# Fitting a minibinder to a phage morphogenesis protein

A tryptophan sits on one helix of the HK97-gp10 family putative phage morphogenesis protein from Paracoccus. It belongs to the site covered by our 63-residue minibinder, which has a short strand and three helices.

Target: MAWCRSRRWWKTMVEGIPQFQAMMRRRMAAAIAAGKRASEQGGETLVQQAKFLVPVDQGELARSIRSEPTDSVSTTNGTRAFVGVLVKAGDETTVVQNSTGGRFQNARIQEFGTKSRAANPFFFPAWRANKRRIRASITRAIRKALTS

Starting binder: MKKFFSDAVQKLILKDFMKSEKEILKKNPNFRAAAKALSGGGGDDEDSILKSYSEKYLKEALQ

Nothing here is measured: the structures are computed, and shifts in binding reflect how a model rates each interface. Every mutant is built on and compared with the baseline, the best design so far. Changes are always in the binder.

## 1. I24F+L25M

Problem: Binder I24 rests against target M23 and R27, while L25 grazes target F20. What does I24F+L25M do?

Solution: Predicted affinity decreases, so the baseline stays. F24 keeps only target M23, and M25 finds no lasting partner. Either side chain may fit less well.

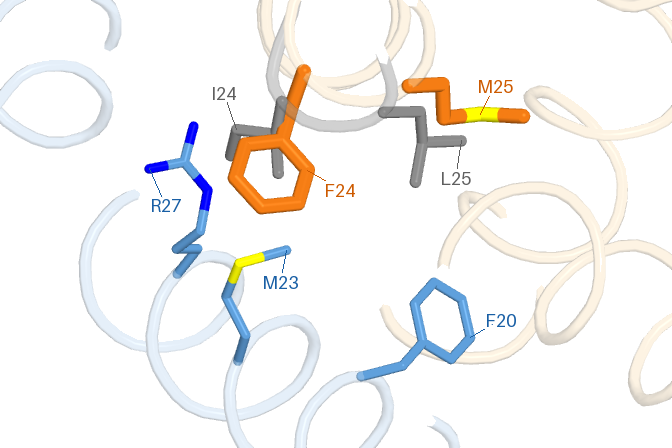
I24F+L25M near target F20, M23 and R27, with old side chains gray, new ones orange and target residues blue. Only one of the repeated predictions is pictured each time, with dashes for its possible hydrogen bonds; only those that persist from model to model count as bonds in the text.

## 2. F5V+I13M+L62W

Problem: Binder F5 touches target W127 and I134; I13 meets target M28, A31, I32 and I142; L62 meets target I32, A81 and V83. How does F5V+I13M+L62W fare?

Solution: The modelled interaction gets much weaker, and the mutant is dropped. The model cannot place it reliably, so there are no contacts to show which change is responsible.

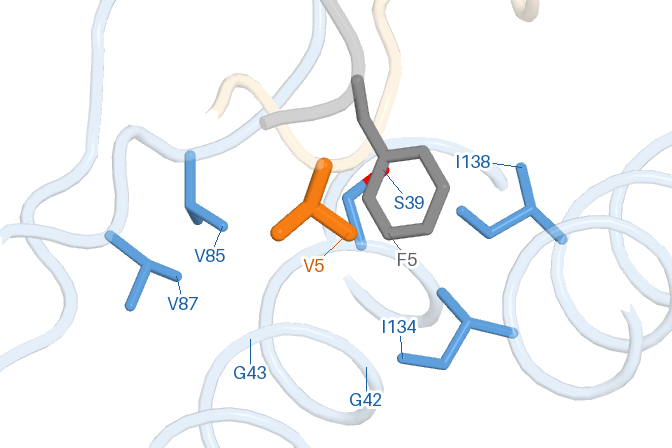
F5V beside target V85, V87 and I134.

## 3. F5L+N30K+F31Y

Problem: Besides F5 at target W127 and I134, binder N30 brushes target T12, and F31 lies against target Q19, F20 and M23. What follows from F5L+N30K+F31Y?

Solution: Predicted affinity holds steady, as does the baseline. L5 keeps target W127 and forms a backbone hydrogen bond with target V85. K30 hydrogen-bonds to target Q19, and Y31 retains its neighbors. These additions bring no evident net gain.

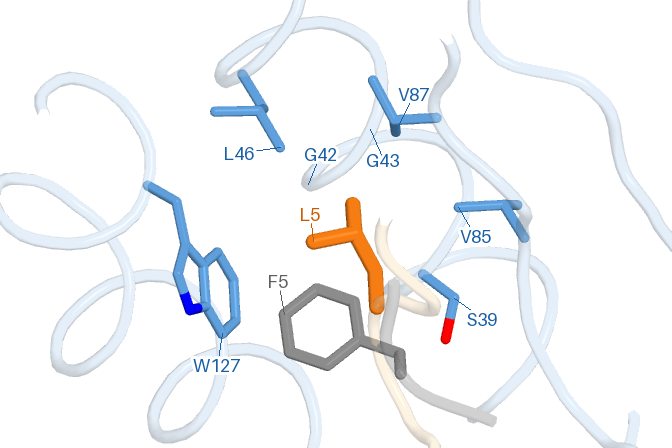
F5L among target V85, V87 and W127.

## 4. L38F+L62R

Problem: Binder L38 contacts target I17, F20 and Q21, and L62 covers target I32, A81 and V83. Does L38F+L62R alter the picture?

Solution: It is predicted to bind more weakly and is set aside. F38 keeps only target I17, while R62 loses target I32. A rigid ring and a charged group may be poor substitutes for leucine on these largely oily surfaces.

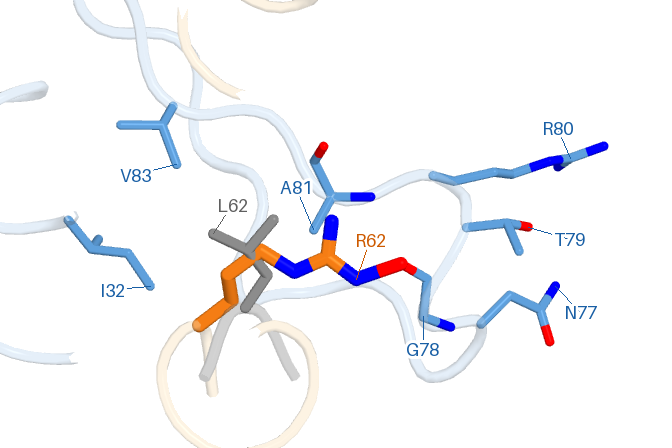
L62R near target I32, A81 and V83.

## 5. K3I+E21M

Problem: Binder K3 leans on target L86, and E21 on target M24. What happens with K3I+E21M?

Solution: Predicted affinity increases, making this the baseline. I3 forms a backbone hydrogen bond with target V87 and nestles against target F123, F124 and W127. M21 meets target F20, M23 and M24. Both changes replace charge with hydrocarbon-rich side chains beside nonpolar residues, so either could supply the gain.

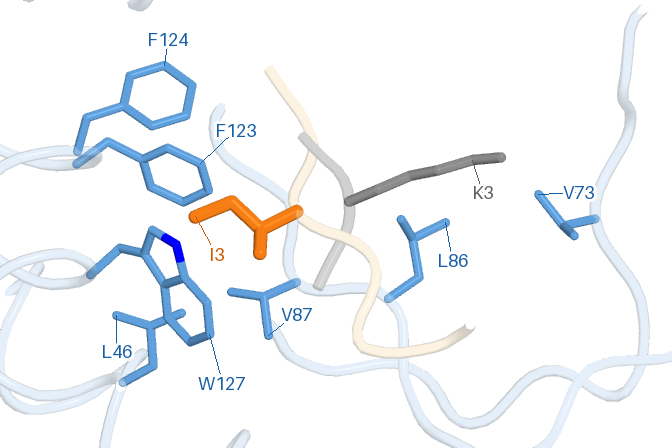
K3I beside target V87, F123, F124 and W127.

## 6. V9L+D16L+A61L

Problem: Binder V9 touches target V83 and I138, D16 forms a salt bridge with target R143, and A61 skims target M28 and I32. Where does V9L+D16L+A61L lead?

Solution: The modelled interaction gets stronger, and all three leucines join the baseline. L9 contacts target G35 and V83; L16 contacts target T139, I142 and R143; L61 spans target R25, M28, A29 and I32. Together they probably bury enough nonpolar surface to outweigh the lost salt bridge.

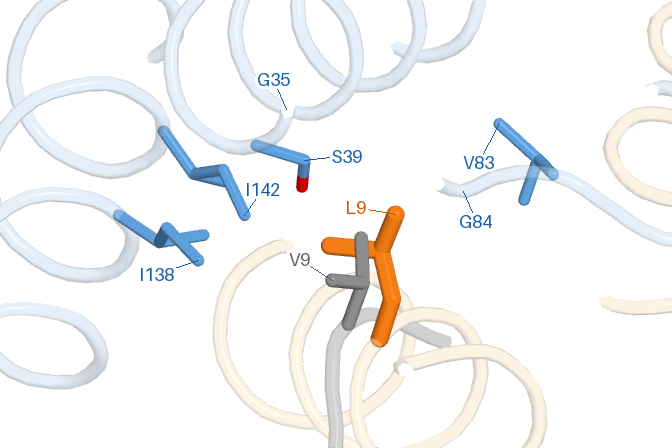
V9L near target G35, V83 and I138.

## 7. L25K+L61Y

Problem: Binder L25 now touches target F20, and L61 spans target R25, M28, A29 and I32. What about L25K+L61Y?

Solution: Binding is predicted to weaken, so neither change is kept. K25 lets go of the target, and Y61 retains only target A29 and I32. Binder K56 also ends up near target R25, a like charge. Lost packing and repulsion could both contribute.

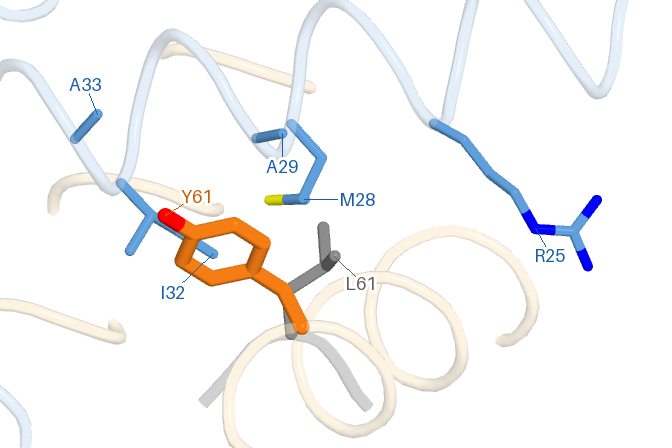
L61Y beside target R25, M28, A29 and I32.

## 8. L9V+F17L+L38F

Problem: Binder L9 meets target G35 and V83; F17 meets target M24, R27, M28 and L146; L38 meets target I17 and F20. What does L9V+F17L+L38F yield?

Solution: Predicted affinity decreases sharply, and the baseline stands. No dependable arrangement of the complex emerges, leaving the cause open, though L38F also appeared in mutant 4.

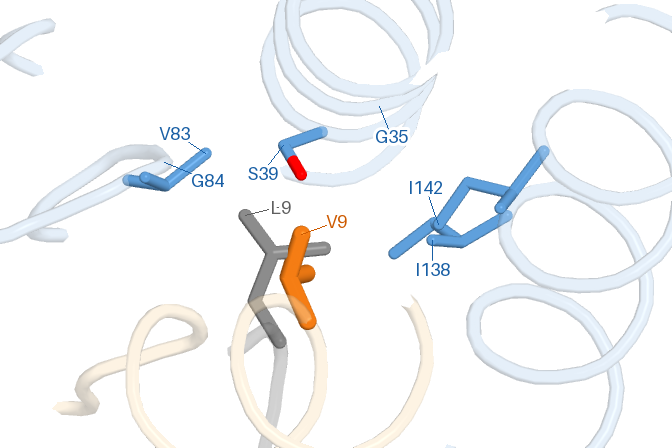
L9V near target G35, V83 and I138.

## 9. F5I+S54G

Problem: Binder F5 now sits against target S39, V85 and W127, while S54 grazes target M24 and M28. How does F5I+S54G compare?

Solution: This mutant is predicted to bind more tightly and becomes the baseline. I5 adds target V87 and a backbone hydrogen bond with target V85, and binder S6 hydrogen-bonds to target S39. G54 stays marginal. Isoleucine's preference for strands may help, but the glycine could matter too.

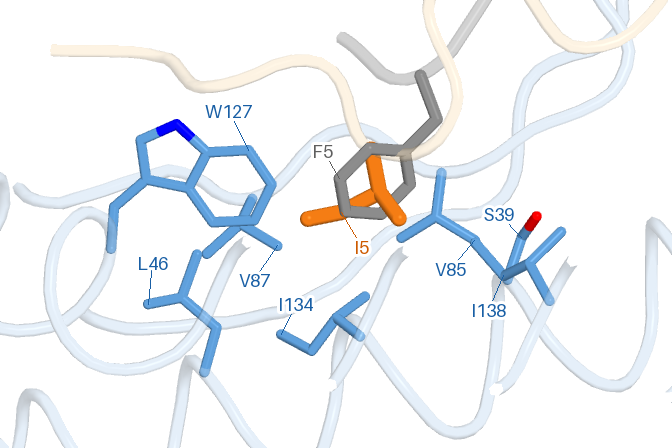
F5I among target S39, V85, V87 and W127.

## 10. G42D+L58M

Problem: Binder G42 lies in a loop with no regular target contact, and L58 touches target M28 and I32. What comes of G42D+L58M?

Solution: The modelled interaction is essentially unchanged, and we keep the baseline. D42 remains unengaged, and M58 holds target M28 but loses I32. Binder L61 and L62 also cover that isoleucine, perhaps cushioning the loss.

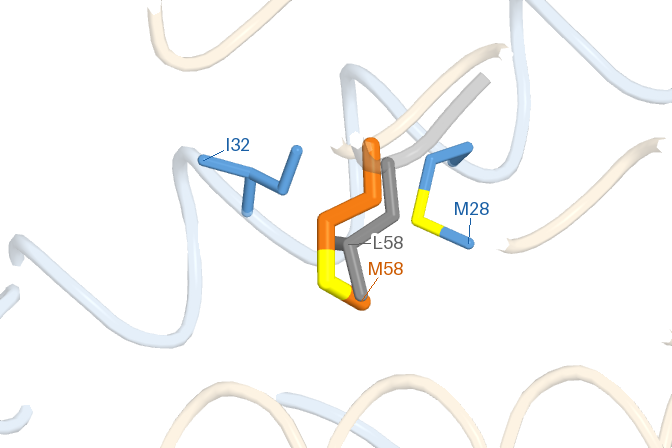
L58M beside target M28 and I32.

## 11. K2E+I5M+A34Q

Problem: Binder K2 touches target L86 and K88, I5 lies between target V85 and W127, and A34 meets target I17 and F20. What is the effect of K2E+I5M+A34Q?

Solution: Predicted affinity hardly moves, so the baseline remains. E2 keeps the same partners despite its reversed charge. M5 preserves the backbone bond and reaches target L46 and I134, while Q34 hydrogen-bonds to the backbone of target M13. These positions seem accommodating.

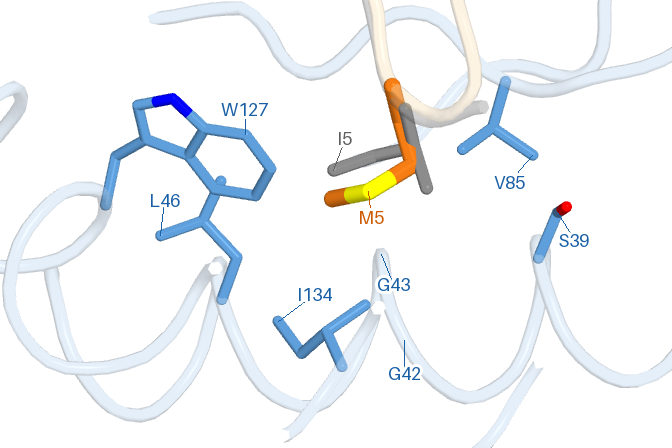
I5M among target L46, V85, W127 and I134.

## 12. N30K+F31Y

Problem: Binder N30 now has no consistent partner, and F31 contacts target Q19, F20 and M23. How does N30K+F31Y behave on this baseline?

Solution: It is predicted to bind about as well, and is not adopted. K30 stays free, and Y31 keeps target F20 and M23. As in mutant 3, either aromatic ring appears adequate.

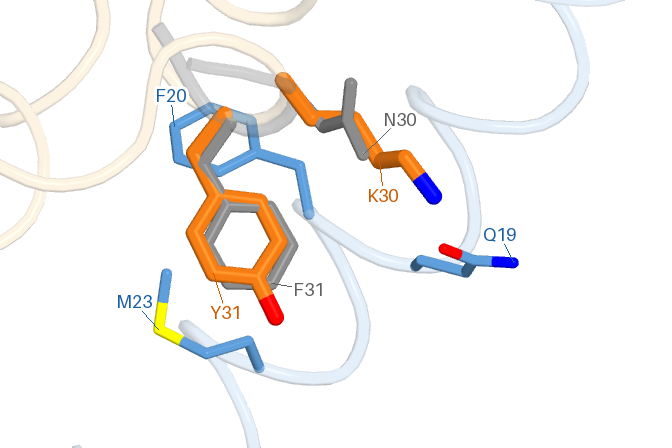
F31Y+N30K near target Q19, F20 and M23.

## 13. G54A+E60D

Problem: Binder G54 brushes target M28, and E60 forms a salt bridge with target R25. What does G54A+E60D bring?

Solution: Modelled binding stays level, with no new baseline. A54 is still peripheral, and the shorter D60 only grazes target R25. The salt bridge apparently contributes little, perhaps because water competes for the charges.

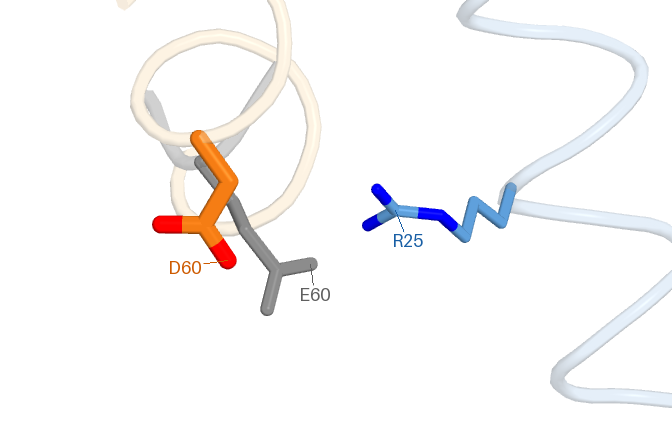
E60D beside target R25.

## 14. I3R+A37D

Problem: Binder I3 contacts target L46, F123, F124 and W127, while A37 skims target I17. How does I3R+A37D turn out?

Solution: Predicted affinity is about the same, and the baseline carries on. R3 keeps target F123, W127 and the backbone bond to V87, while D37 stays at the fringe. Arginine's long stem may stand in for isoleucine against the rings.

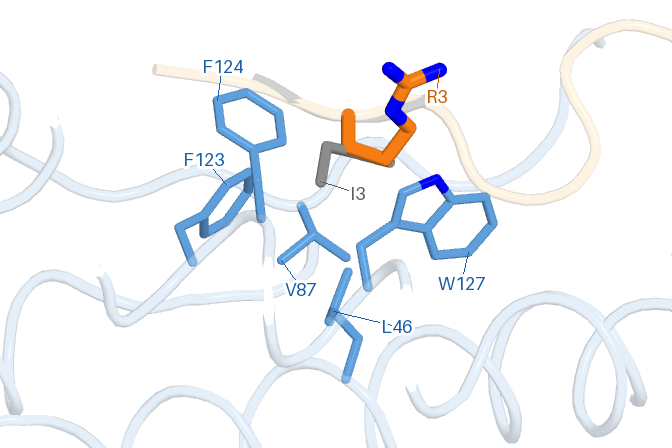
I3R near target V87, F123 and W127.

## 15. I3K+L25A+G54S

Problem: Binder I3 occupies that aromatic cluster, L25 touches target F20, and G54 grazes target M28. What results from I3K+L25A+G54S?

Solution: The modelled interaction gets weaker, so these changes are discarded. K3 makes the same contacts as the tolerated R3, and S54 remains marginal, but A25 loses target F20. Suspicion falls on L25A, since mutants 1 and 7 also replaced this leucine, though none did so alone.

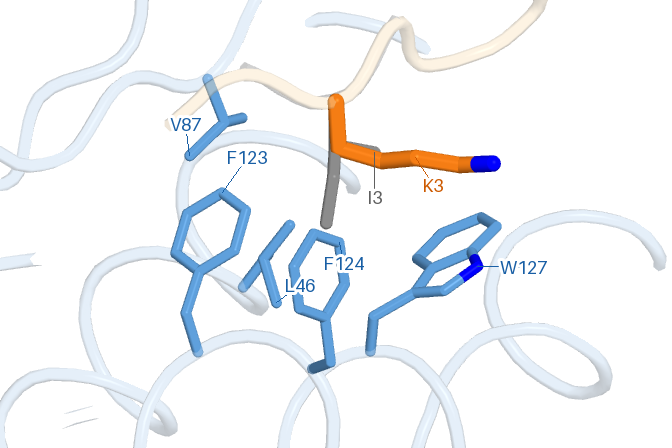
I3K near target V87, F123 and W127.

## 16. Q10I+L12Y+F17L

Problem: Binder Q10 hydrogen-bonds to the backbone of target A81; L12 touches target T139 and I142; F17 touches target M24, M28 and L146. What does Q10I+L12Y+F17L do?

Solution: It is predicted to bind far more weakly and is not kept. I10 cannot make the side-chain hydrogen bond, Y12 loses target I142, and L17 loses target M24. F17L also featured in mutant 8's steep decline, suggesting that the ring matters without proving it.

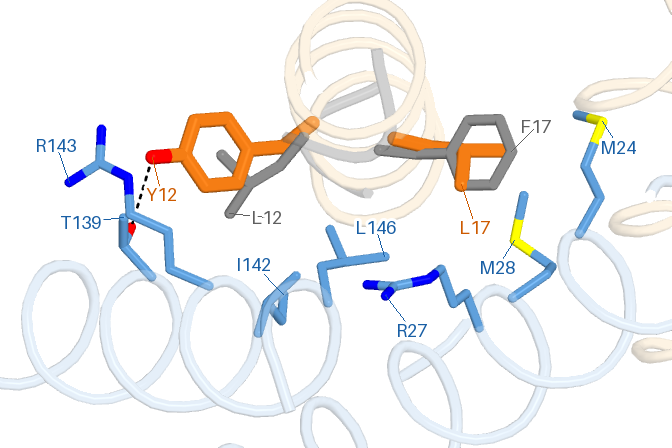
F17L+L12Y near target M24, M28, T139, I142 and L146.

## The resulting binder

The best design is mutant 9, carrying K3I+F5I+V9L+D16L+E21M+S54G+A61L. Its predicted affinity is far above the starting binder's, and its interface is modelled with confidence.

Final binder: MKIFISDALQKLILKLFMKSMKEILKKNPNFRAAAKALSGGGGDDEDSILKSYGEKYLKELLQ

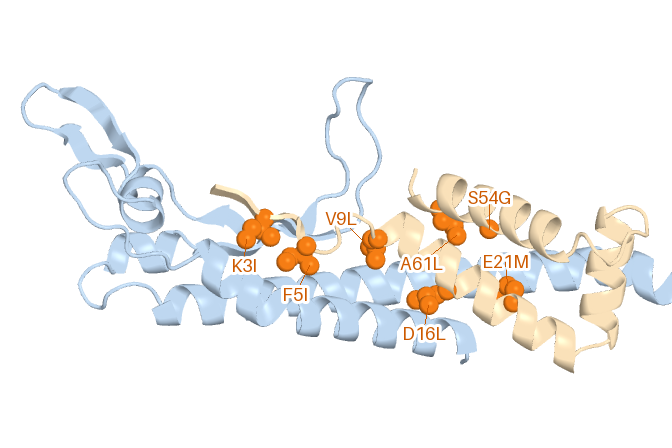
The final complex, with the target pale blue, the binder pale orange and changed side chains as orange spheres.

## What this target wants

The predictions favor a binder strand that pairs with the backbone of target V85 and V87 and sets side chains against target W127. Isoleucine suits binder positions 3 and 5, although arginine at 3 and methionine at 5 appear tolerated.

Along the helices, they favor broad nonpolar coverage: binder L9, L12, I13, L16 and F17 across target V83, I142, M28 and L146; M21 against target M23; and L58, L61 and L62 around target I32. Target F20 is best served by binder L25, L38 and an aromatic at 31. Binder Q10's hydrogen bond looks worth keeping, whereas the salt bridges from positions 16 and 60 seem dispensable.

Because changes came in groups, the warnings are inferences. The predictions discourage replacing binder F17 or L25, putting rings at 12, 24, 38 or 61, and placing arginine or tryptophan at 62.